An arginine on a strand of the enamine deaminase RidA from Alphaproteobacteria marks the site studied here, where a 63-residue minibinder lies against the target and reaches both ends of its chain. All structures and binding effects described below come from a prediction model, and none has been measured in a laboratory.

Target sequence: MKSRSLVVPAELFDSRQYGFAQVAVVSTPLGRAVHVSGQVAWDADQNIVGPGDVGRQLEKSLDNLAAALASVGATLDQVGALSLYIRQSHIGEGKAISAALRAKFGDNPPCATWIGVTSLADEQFLIEVEPSVVFLDSGTTKTSP

Starting binder: EKLVTIAAVDIFKKNGNRQSLVDYVDFENDDGSVEEFIAEFLSENGDADDYEIQIDYIQRYVD

Predicted structure:
Amino acid sequence: MKSRSLVVPAELFDSRQYGFAQVAVVSTPLGRAVHVSGQVAWDADQNIVGPGDVGRQLEKSLDNLAAALASVGATLDQVGALSLYIRQSHIGEGKAISAALRAKFGDNPPCATWIGVTSLADEQFLIEVEPSVVFLDSGTTKTSP
Amino acid sequence: EKLVTIAAVDIFKKNGNRQSLVDYVDFENDDGSVEEFIAEFLSENGDADDYEIQIDYIQRYVD
């Protein structure tokens, strides 16, 4: 029995060339869970957006997350928790990080954990965003005639 | 509450080697209802070659 389906959003680069999926949908007794790989400030052609600017990178990473969620009909409002992996050099820029979060989530923020890290996959990445606790809305349920 | 078997049907639209989830439907009993749903979906949405359909069977407690 297959319990997981992979999605490759059109707005994101095809991560399978690096051995991972951008989005997975998992059928569970509680509904369809959505898993999204950590998002960074790349555009679809893998160009860095906002070099040196952690707030701009967080904004782009959240835009990428929204695009990944949209590929399965979900939105940022359905994210229960975020992990923010912040390069050690920029962990002190909390005002810029908070401003980007408030701009995206307004009065409905997810839970969040902020973690300082030595490095991310590319030296130019200052922040990576990993969502958790994402479920699709209930689908239509049908019974036999 | 009782435990029922759900046919969880997911419909993906293909775009080259990529795909997106465009519909999902649960069926509490599959005595042909899944086949009818798929046939109706395809009749309303064009070429069957543009879609990938995944079916998982899961158990769920219902009241």
């Amino acid at each position: 029995m297959k319990s997981r389906s992979l999605v490759v959003p059109a707005e994101l680069f095809d991560s399978r060339q690096y051995g991972f999926a951008q989005v997975a949908v998992v059928s569970t007794p509680l509904g369809r869970a959505v898993h999204v790989s950590g998002q960074v400030a790349w555009d679809a052609d893998q160009n860095i957006v906002g070099p040196g600017d952690v707030g701009r990178q967080l904004e782009k990473s959240l835009d990428n997350l929204a695009a990944a969620l949209a590929s399965v009909g979900a939105t940022l409002d359905q994210v229960g928790a975020l992990s923010l992996y912040i390069r050690q050099s920029h962990i002190g820029e909390g005002k810029a990080i908070s401003a980007a979060l408030r701009a995206k989530f307004g009065d409905n923020p997810p839970c969040a954990t902020w973690i300082g890290v030595t490095s991310l996959a590319d030296e130019q990445f200052l922040i990576e965003v990993e969502p958790s606790v994402v479920f699709l809305d209930s689908g239509t349920t049908k019974t036999s005639p | 509450e009782k435990l029922v078997t759900i046919a969880a049907v997911d419909i993906f639209k293909k775009n080259g080697n990529r795909q997106s989830l465009v519909d999902y439907v649960d069926f509490e009993n599959d005595d042909g209802s899944v086949e009818e749903f798929i046939a109706e979906f395809l009749s309303e949405n064009g070429d069957a070659d543009d879609y990938e359909i995944q079916i998982d069977y899961i158990q769920r407690y219902v009241d």

That arginine, target Arg32, begins with salt bridges to binder Asp10 and Asp26, and with binder Tyr24 resting against it. The binder's second strand makes backbone hydrogen bonds to target Val8, Ser71, Thr140 and Lys142. Each mutant carries swaps in the binder and is compared with the running best, initially this starting design.

What does V25E/Q54A do, changing the second and third strands?

Result: Predicted binding is about the same, and the starting design stays. Binder Val25 lay against target Lys142, while Gln54 only grazed target Lys2 and Ser5. A glutamate might pair with that lysine, but the mutant has no reliable pose to show it.

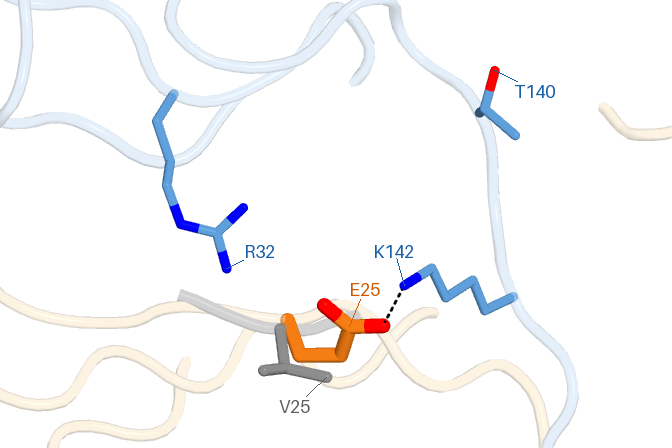
V25E near target Arg32, Thr140 and Lys142, with the old side chain gray, the new one orange and target residues blue. Only one of the repeated predictions is pictured each time, with dashes for its possible hydrogen bonds; some don't hold up in repeat predictions, and the text doesn't count them.

How does F12V/N17L fare, in the first strand and the following loop?

Result: It is predicted to bind worse and is dropped. Binder Phe12 covered target Ser5 and Val7, and the Asn17 backbone bonded to target Arg16. A smaller valine may cover less surface, though the new pose is uncertain and either swap could be responsible.

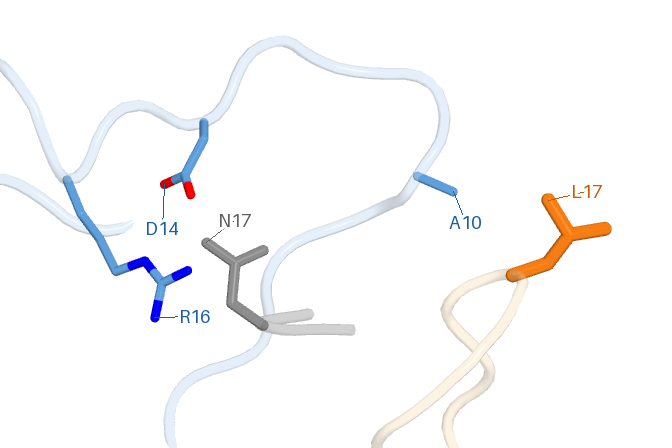
N17L, laid onto the earlier pose, near target Ala10, Asp14 and Arg16.

What follows from A8Q/D56L, on the first and third strands?

Result: The model sees little difference, so neither swap is kept. Binder Ala8 brushed target Ser27 and Arg32, and Asp56 hydrogen-bonded to that serine. Leucine's side chain cannot make this bond, which suggests it is dispensable, although the mutant cannot be placed with confidence.

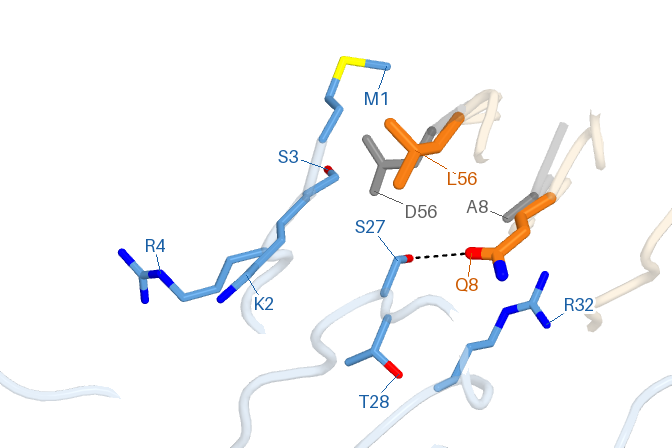
D56L and A8Q with target residues including Met1, Ser27, Thr28 and Arg32.

What happens when I6V/V25G shortens two strand side chains?

Result: The mutant is predicted to bind more tightly and becomes the running best. Binder position 6 has no steady target contact before or after. Gly25 gives up valine's contact with target Lys142 and forms a backbone hydrogen bond to target Arg32. Nearby, binder Tyr24 gains a backbone bond to target Thr140, and Phe27 settles against the same threonine, while a few packing contacts elsewhere are lost. Removing the side chain may let the strand fit more closely, but the two swaps are not tested separately.

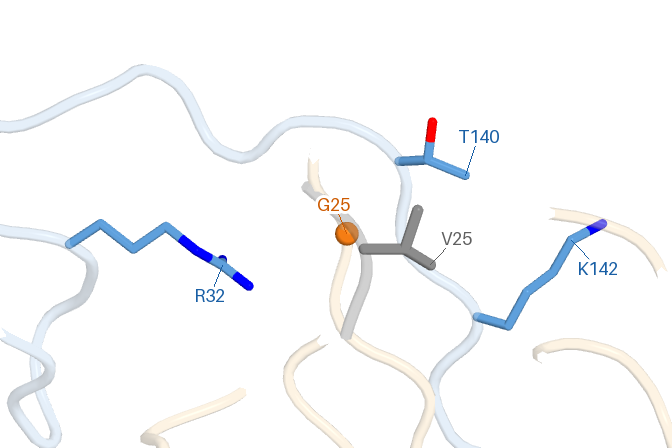
V25G beside target Arg32, Thr140 and Lys142.

How does the second strand respond to Y24A/G25V?

Result: This mutant is less likely to bind, by the model, and is set aside. Binder Tyr24 spanned target Arg32 and the Leu136 to Gly139 loop, bonding to the backbone of target Asp137. Alanine removes that ring, and valine restores bulk where binder Gly25 met the arginine. Both are plausible costs, with no dependable pose to distinguish them.

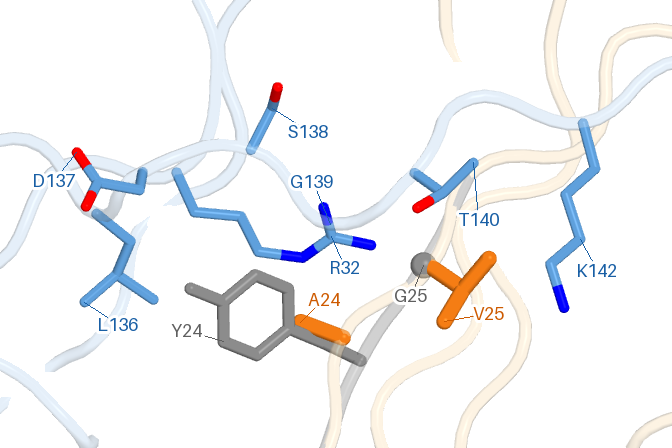
Y24A and G25V with target Arg32, Leu136 to Thr140, and Lys142.

What about L21F/Y24I/V62N, across the second and third strands?

Result: Predicted binding is far worse, and the running best stands. Binder Leu21 paired its backbone with target Ser71 and touched target Val72, while binder Val62 met target Thr143. Isoleucine is hydrophobic but lacks the reach and hydroxyl of binder Tyr24. That loss may contribute, although three swaps and an unresolved pose leave the cause open.

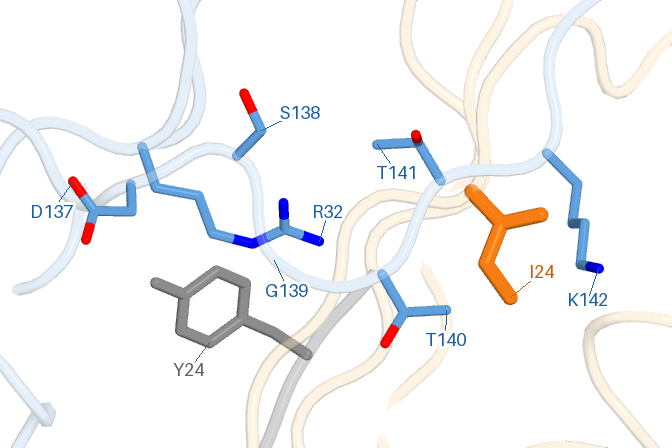
Y24I, laid onto the earlier pose, near target Arg32 and Asp137 to Lys142.

What comes of placing two asparagines in the third strand with I58N/R60N?

Result: The mutant is predicted to bind more weakly and is discarded. Binder Ile58 rested on target Met1. Binder Arg60, despite lying near the like charge of target Arg32, bonded to the backbone of target Thr28 and Gly31. Asparagine may be too polar for the first role and too short for the second, but its placement is uncertain.

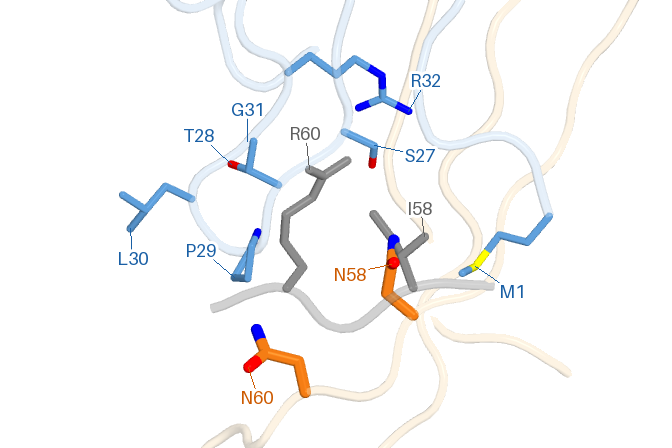
R60N and I58N, laid onto the earlier pose, near target Met1 and Ser27 to Arg32.

How does S33K/F37H/R60W perform, altering the helix and third strand?

Result: It is predicted to bind worse, so nothing carries forward. Binder Ser33 touched target Lys142, and binder Phe37 touched target Thr140. The new lysine could repel the target's, and tryptophan cannot reproduce arginine's array of hydrogen-bond donors. Without a trustworthy pose, both explanations are conjecture.

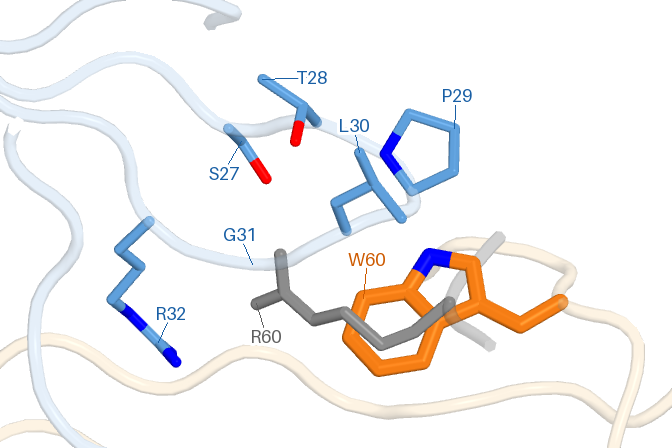
R60W, laid onto the earlier pose, beside target Ser27 to Arg32.

What if R18S/I58R removes one strand arginine and adds another?

Result: Binding is less likely, by the model, and the pair is dropped. Binder Arg18 lay against target Val8 and Asp14 and bonded to the backbone of target Pro9 and Leu12, whereas serine touches only target Ala10. The new Arg58 takes over binder Arg60's bonds to target Thr28 and Gly31, close to target Arg32. One set of bonds thus seems to be lost while the other merely changes hands.

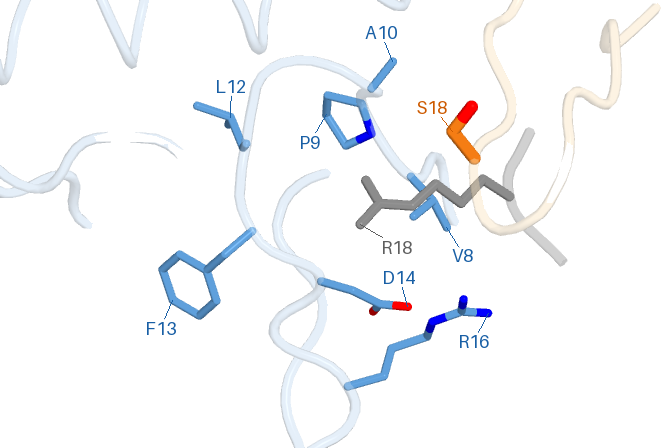
R18S with target residues including Val8, Pro9, Ala10, Leu12 and Asp14.

What is the effect of replacing two strand glutamines in Q19W/Q59D?

Result: The mutant is predicted to bind far more tightly and is the new running best. Binder Trp19 keeps glutamine's hydrogen bonds to the backbone of target Leu6 and Val8 and adds packing against target Val8 and Arg16. Binder position 59 only skims target Thr28 and Pro29 either way. The contacts point toward the indole, which offers both a donor and a broad face, though no mutant isolates it.

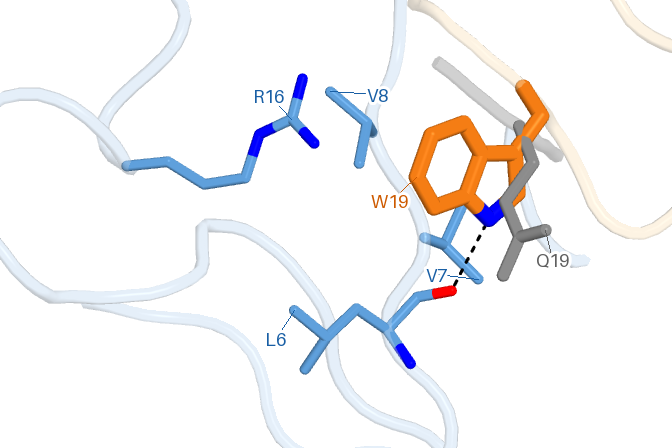
Q19W against target Leu6, Val7, Val8 and Arg16.

Where does K14I/S20T/S33Y lead, with swaps in two strands and the helix?

Result: It is predicted to bind far more weakly and is not kept. Binder position 14 makes no steady target contact, Thr20 touches target Ser71 as serine did, and Tyr33 reaches target Lys142. These local contacts do not explain the drop. However, binder Trp19 loses its bond to target Leu6 and its packing on target Val8 and Arg16, suggesting an indirect disturbance.

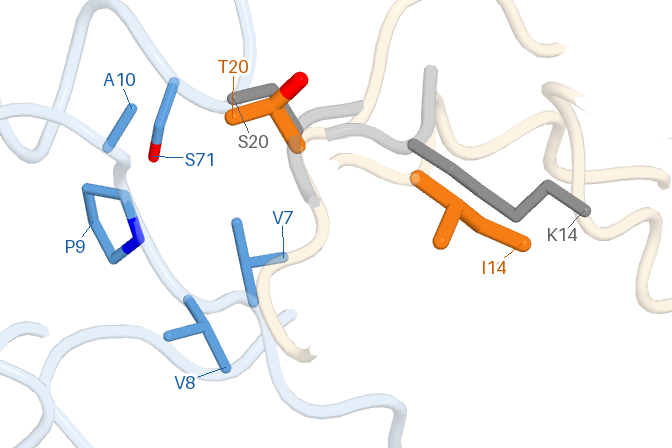
S20T and K14I near target Val7 to Ala10 and Ser71.

How does E28I/S33Y/I58V compare, changing a loop, the helix and the third strand?

Result: This mutant is predicted to bind better and takes over as the running best. Binder Glu28 scarcely met target Lys142, but Ile28 pairs backbones with it and rests on target Thr143. Binder Tyr33 lies against both residues, where serine had no steady contact. Binder Val58 withdraws from target Met1 and only grazes target Ser27. Closer packing on the target's tail plausibly explains the gain, and Tyr33 is evidently tolerated in this combination.

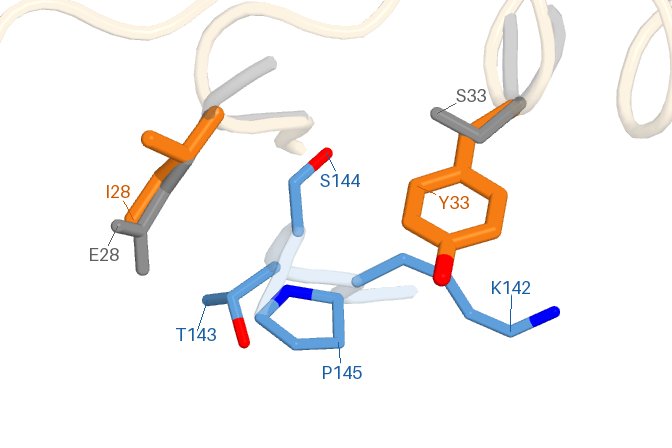
E28I and S33Y along target Lys142 to Pro145.

What does N15V/S20T/S43A bring to the first two strands and the helix?

Result: Predicted binding is weaker, and the running best holds. Binder Val15 loses asparagine's faint touch on target Ala10, Thr20 adds target Val7 and Pro9 to its Ser71 contact, and position 43 stays off the interface. Binder Leu3 also leaves target Pro29. The contacts offer no clear cause.

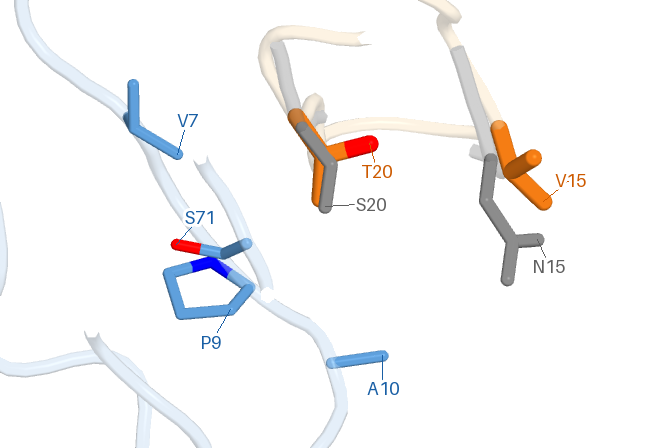
S20T and N15V near target Val7, Pro9, Ala10 and Ser71.

What about D31Q/S43A, both in the helix?

Result: The mutant is about as likely to bind, by the model, and is not adopted. Binder Gln31 gains a hydrogen bond to target Ser144, where aspartate had no steady contact. A bond so near the chain's end may be worth little against competing water. S43A appears harmless here.

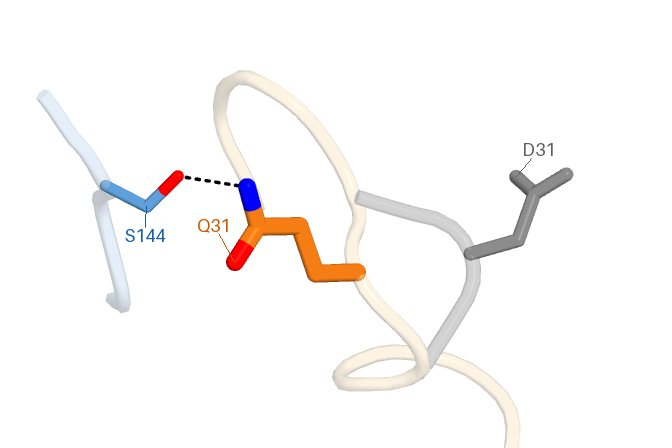
D31Q beside target Ser144, with the old binder laid onto the new pose.

What happens with N17Y/W19E, where a loop enters the second strand?

Result: It is predicted to bind far worse and is discarded. Binder Tyr17 touches target Val8 and Asp14 in place of the backbone bond to target Arg16. Glu19 retains backbone pairing with target Val8 but loses tryptophan's packing and its bond to target Leu6. Binder Arg18 also loses its salt bridge to target Asp14. This fits an important role for the indole, although the tyrosine may also displace the neighboring arginine.

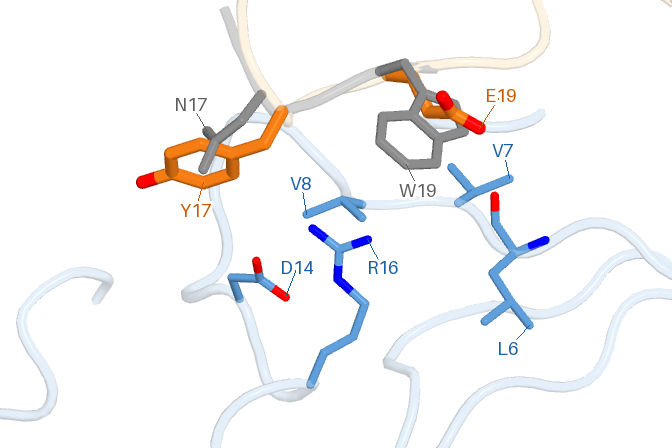
W19E and N17Y with target Leu6, Val7, Val8, Asp14 and Arg16.

How does L3W/F27Q turn out, on the first and second strands?

Result: The mutant is less likely to bind, by the model, and is left behind. Binder Trp3 touches target Pro29, as leucine did. Binder Phe27 packed against target Thr140 and Lys142; Gln27 hydrogen-bonds to their backbone, and binder Asp26 loses its own backbone pairing with them. The glutamine may be competing with the strand for the same partners.

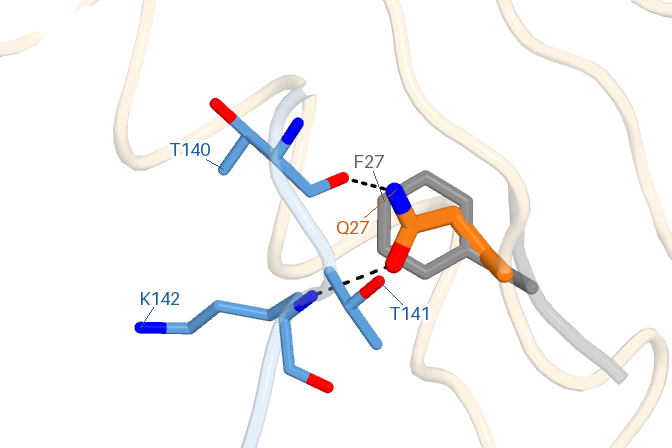
F27Q against target Thr140, Thr141 and Lys142.

What if F37Y/Y61F adds a hydroxyl in the helix and removes one from the third strand?

Result: Predicted binding is essentially unchanged, so the running best stays. Binder position 37 still touches target Thr140. Position 61 still pairs backbones with target Pro29 and covers it and target Leu30. The rings seem to matter more than their hydroxyls.

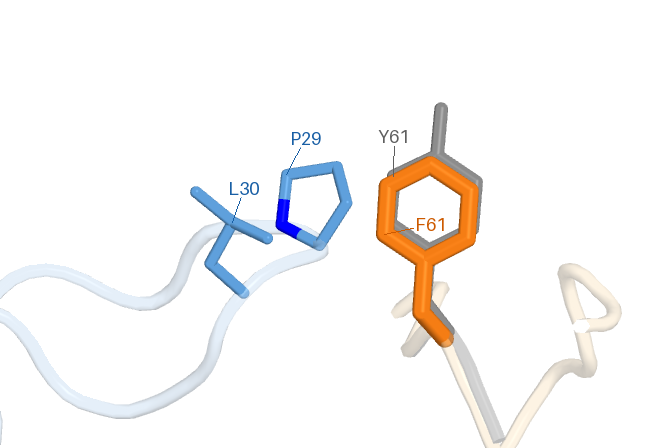
Y61F beside target Pro29 and Leu30.

How do three familiar swaps behave together in N15V/S20T/D31Q?

Result: The combination is predicted to bind more weakly and is dropped. Binder Thr20 again reaches target Val7 and Pro9, and Gln31 bonds to target Ser144, but Val15 has no steady contact and Trp19 slips off target Leu6. Since D31Q/S43A was neutral, suspicion falls on the recurring N15V/S20T pair.

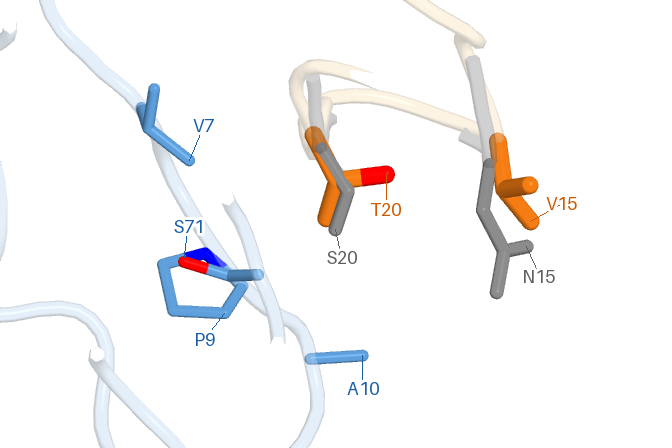
S20T and N15V with target Val7, Pro9, Ala10 and Ser71.

What results from S20T/D30E/E52D, in two strands and a loop?

Result: It is predicted to bind about equally well and is not carried forward. Binder Thr20 makes the same added contacts, position 30 shifts its light touch from target Ser144 to Pro145, and position 52 has no steady partner. Threonine is tolerated here, making N15V the likelier cost in the N15V/S20T mutants, though that swap is never tested alone.

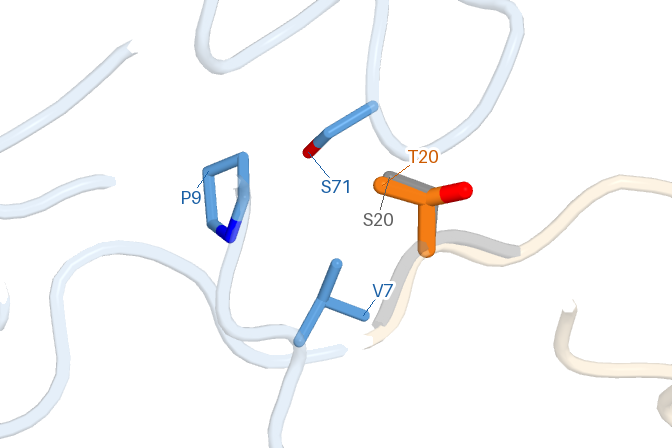
S20T near target Val7, Pro9 and Ser71.

The best design overall carries I6V/Q19W/V25G/E28I/S33Y/I58V/Q59D. It is predicted to bind far better than the start, with a confidently modelled interface.

Final binder: EKLVTVAAVDIFKKNGNRWSLVDYGDFINDDGYVEEFIAEFLSENGDADDYEIQIDYVDRYVD

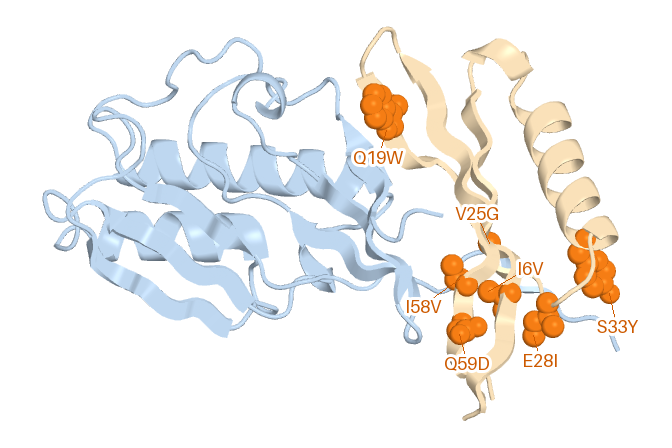
The final complex, with the target pale blue, the binder pale orange and side chains that differ from the start as orange spheres.

For this target, the predictions favor a binder whose second strand pairs with the backbone of target Val8, Ser71, Thr140 and Lys142. At one end, they favor a long, positive donor, binder Arg18, for the target's Pro9 to Asp14 loop, and a broad aromatic, binder Trp19, for target Leu6, Val8 and Arg16. Around target Arg32, the favored binder has acids at 10 and 26, tyrosine at 24 and glycine at 25. Hydrophobic or aromatic binder residues at 27, 28, 33 and 37 cover the target's tail, while binder Arg60 and a ring at 61 hold target Ser27 to Gly31.

Because the swaps came in groups, these preferences are inferences. The predictions argue against shrinking binder residues 18, 19 or 24, replacing Arg60, placing a competing polar side chain at 27, or putting valine at 15. Extra peripheral contacts bring little predicted benefit when the second strand's existing contacts are disturbed.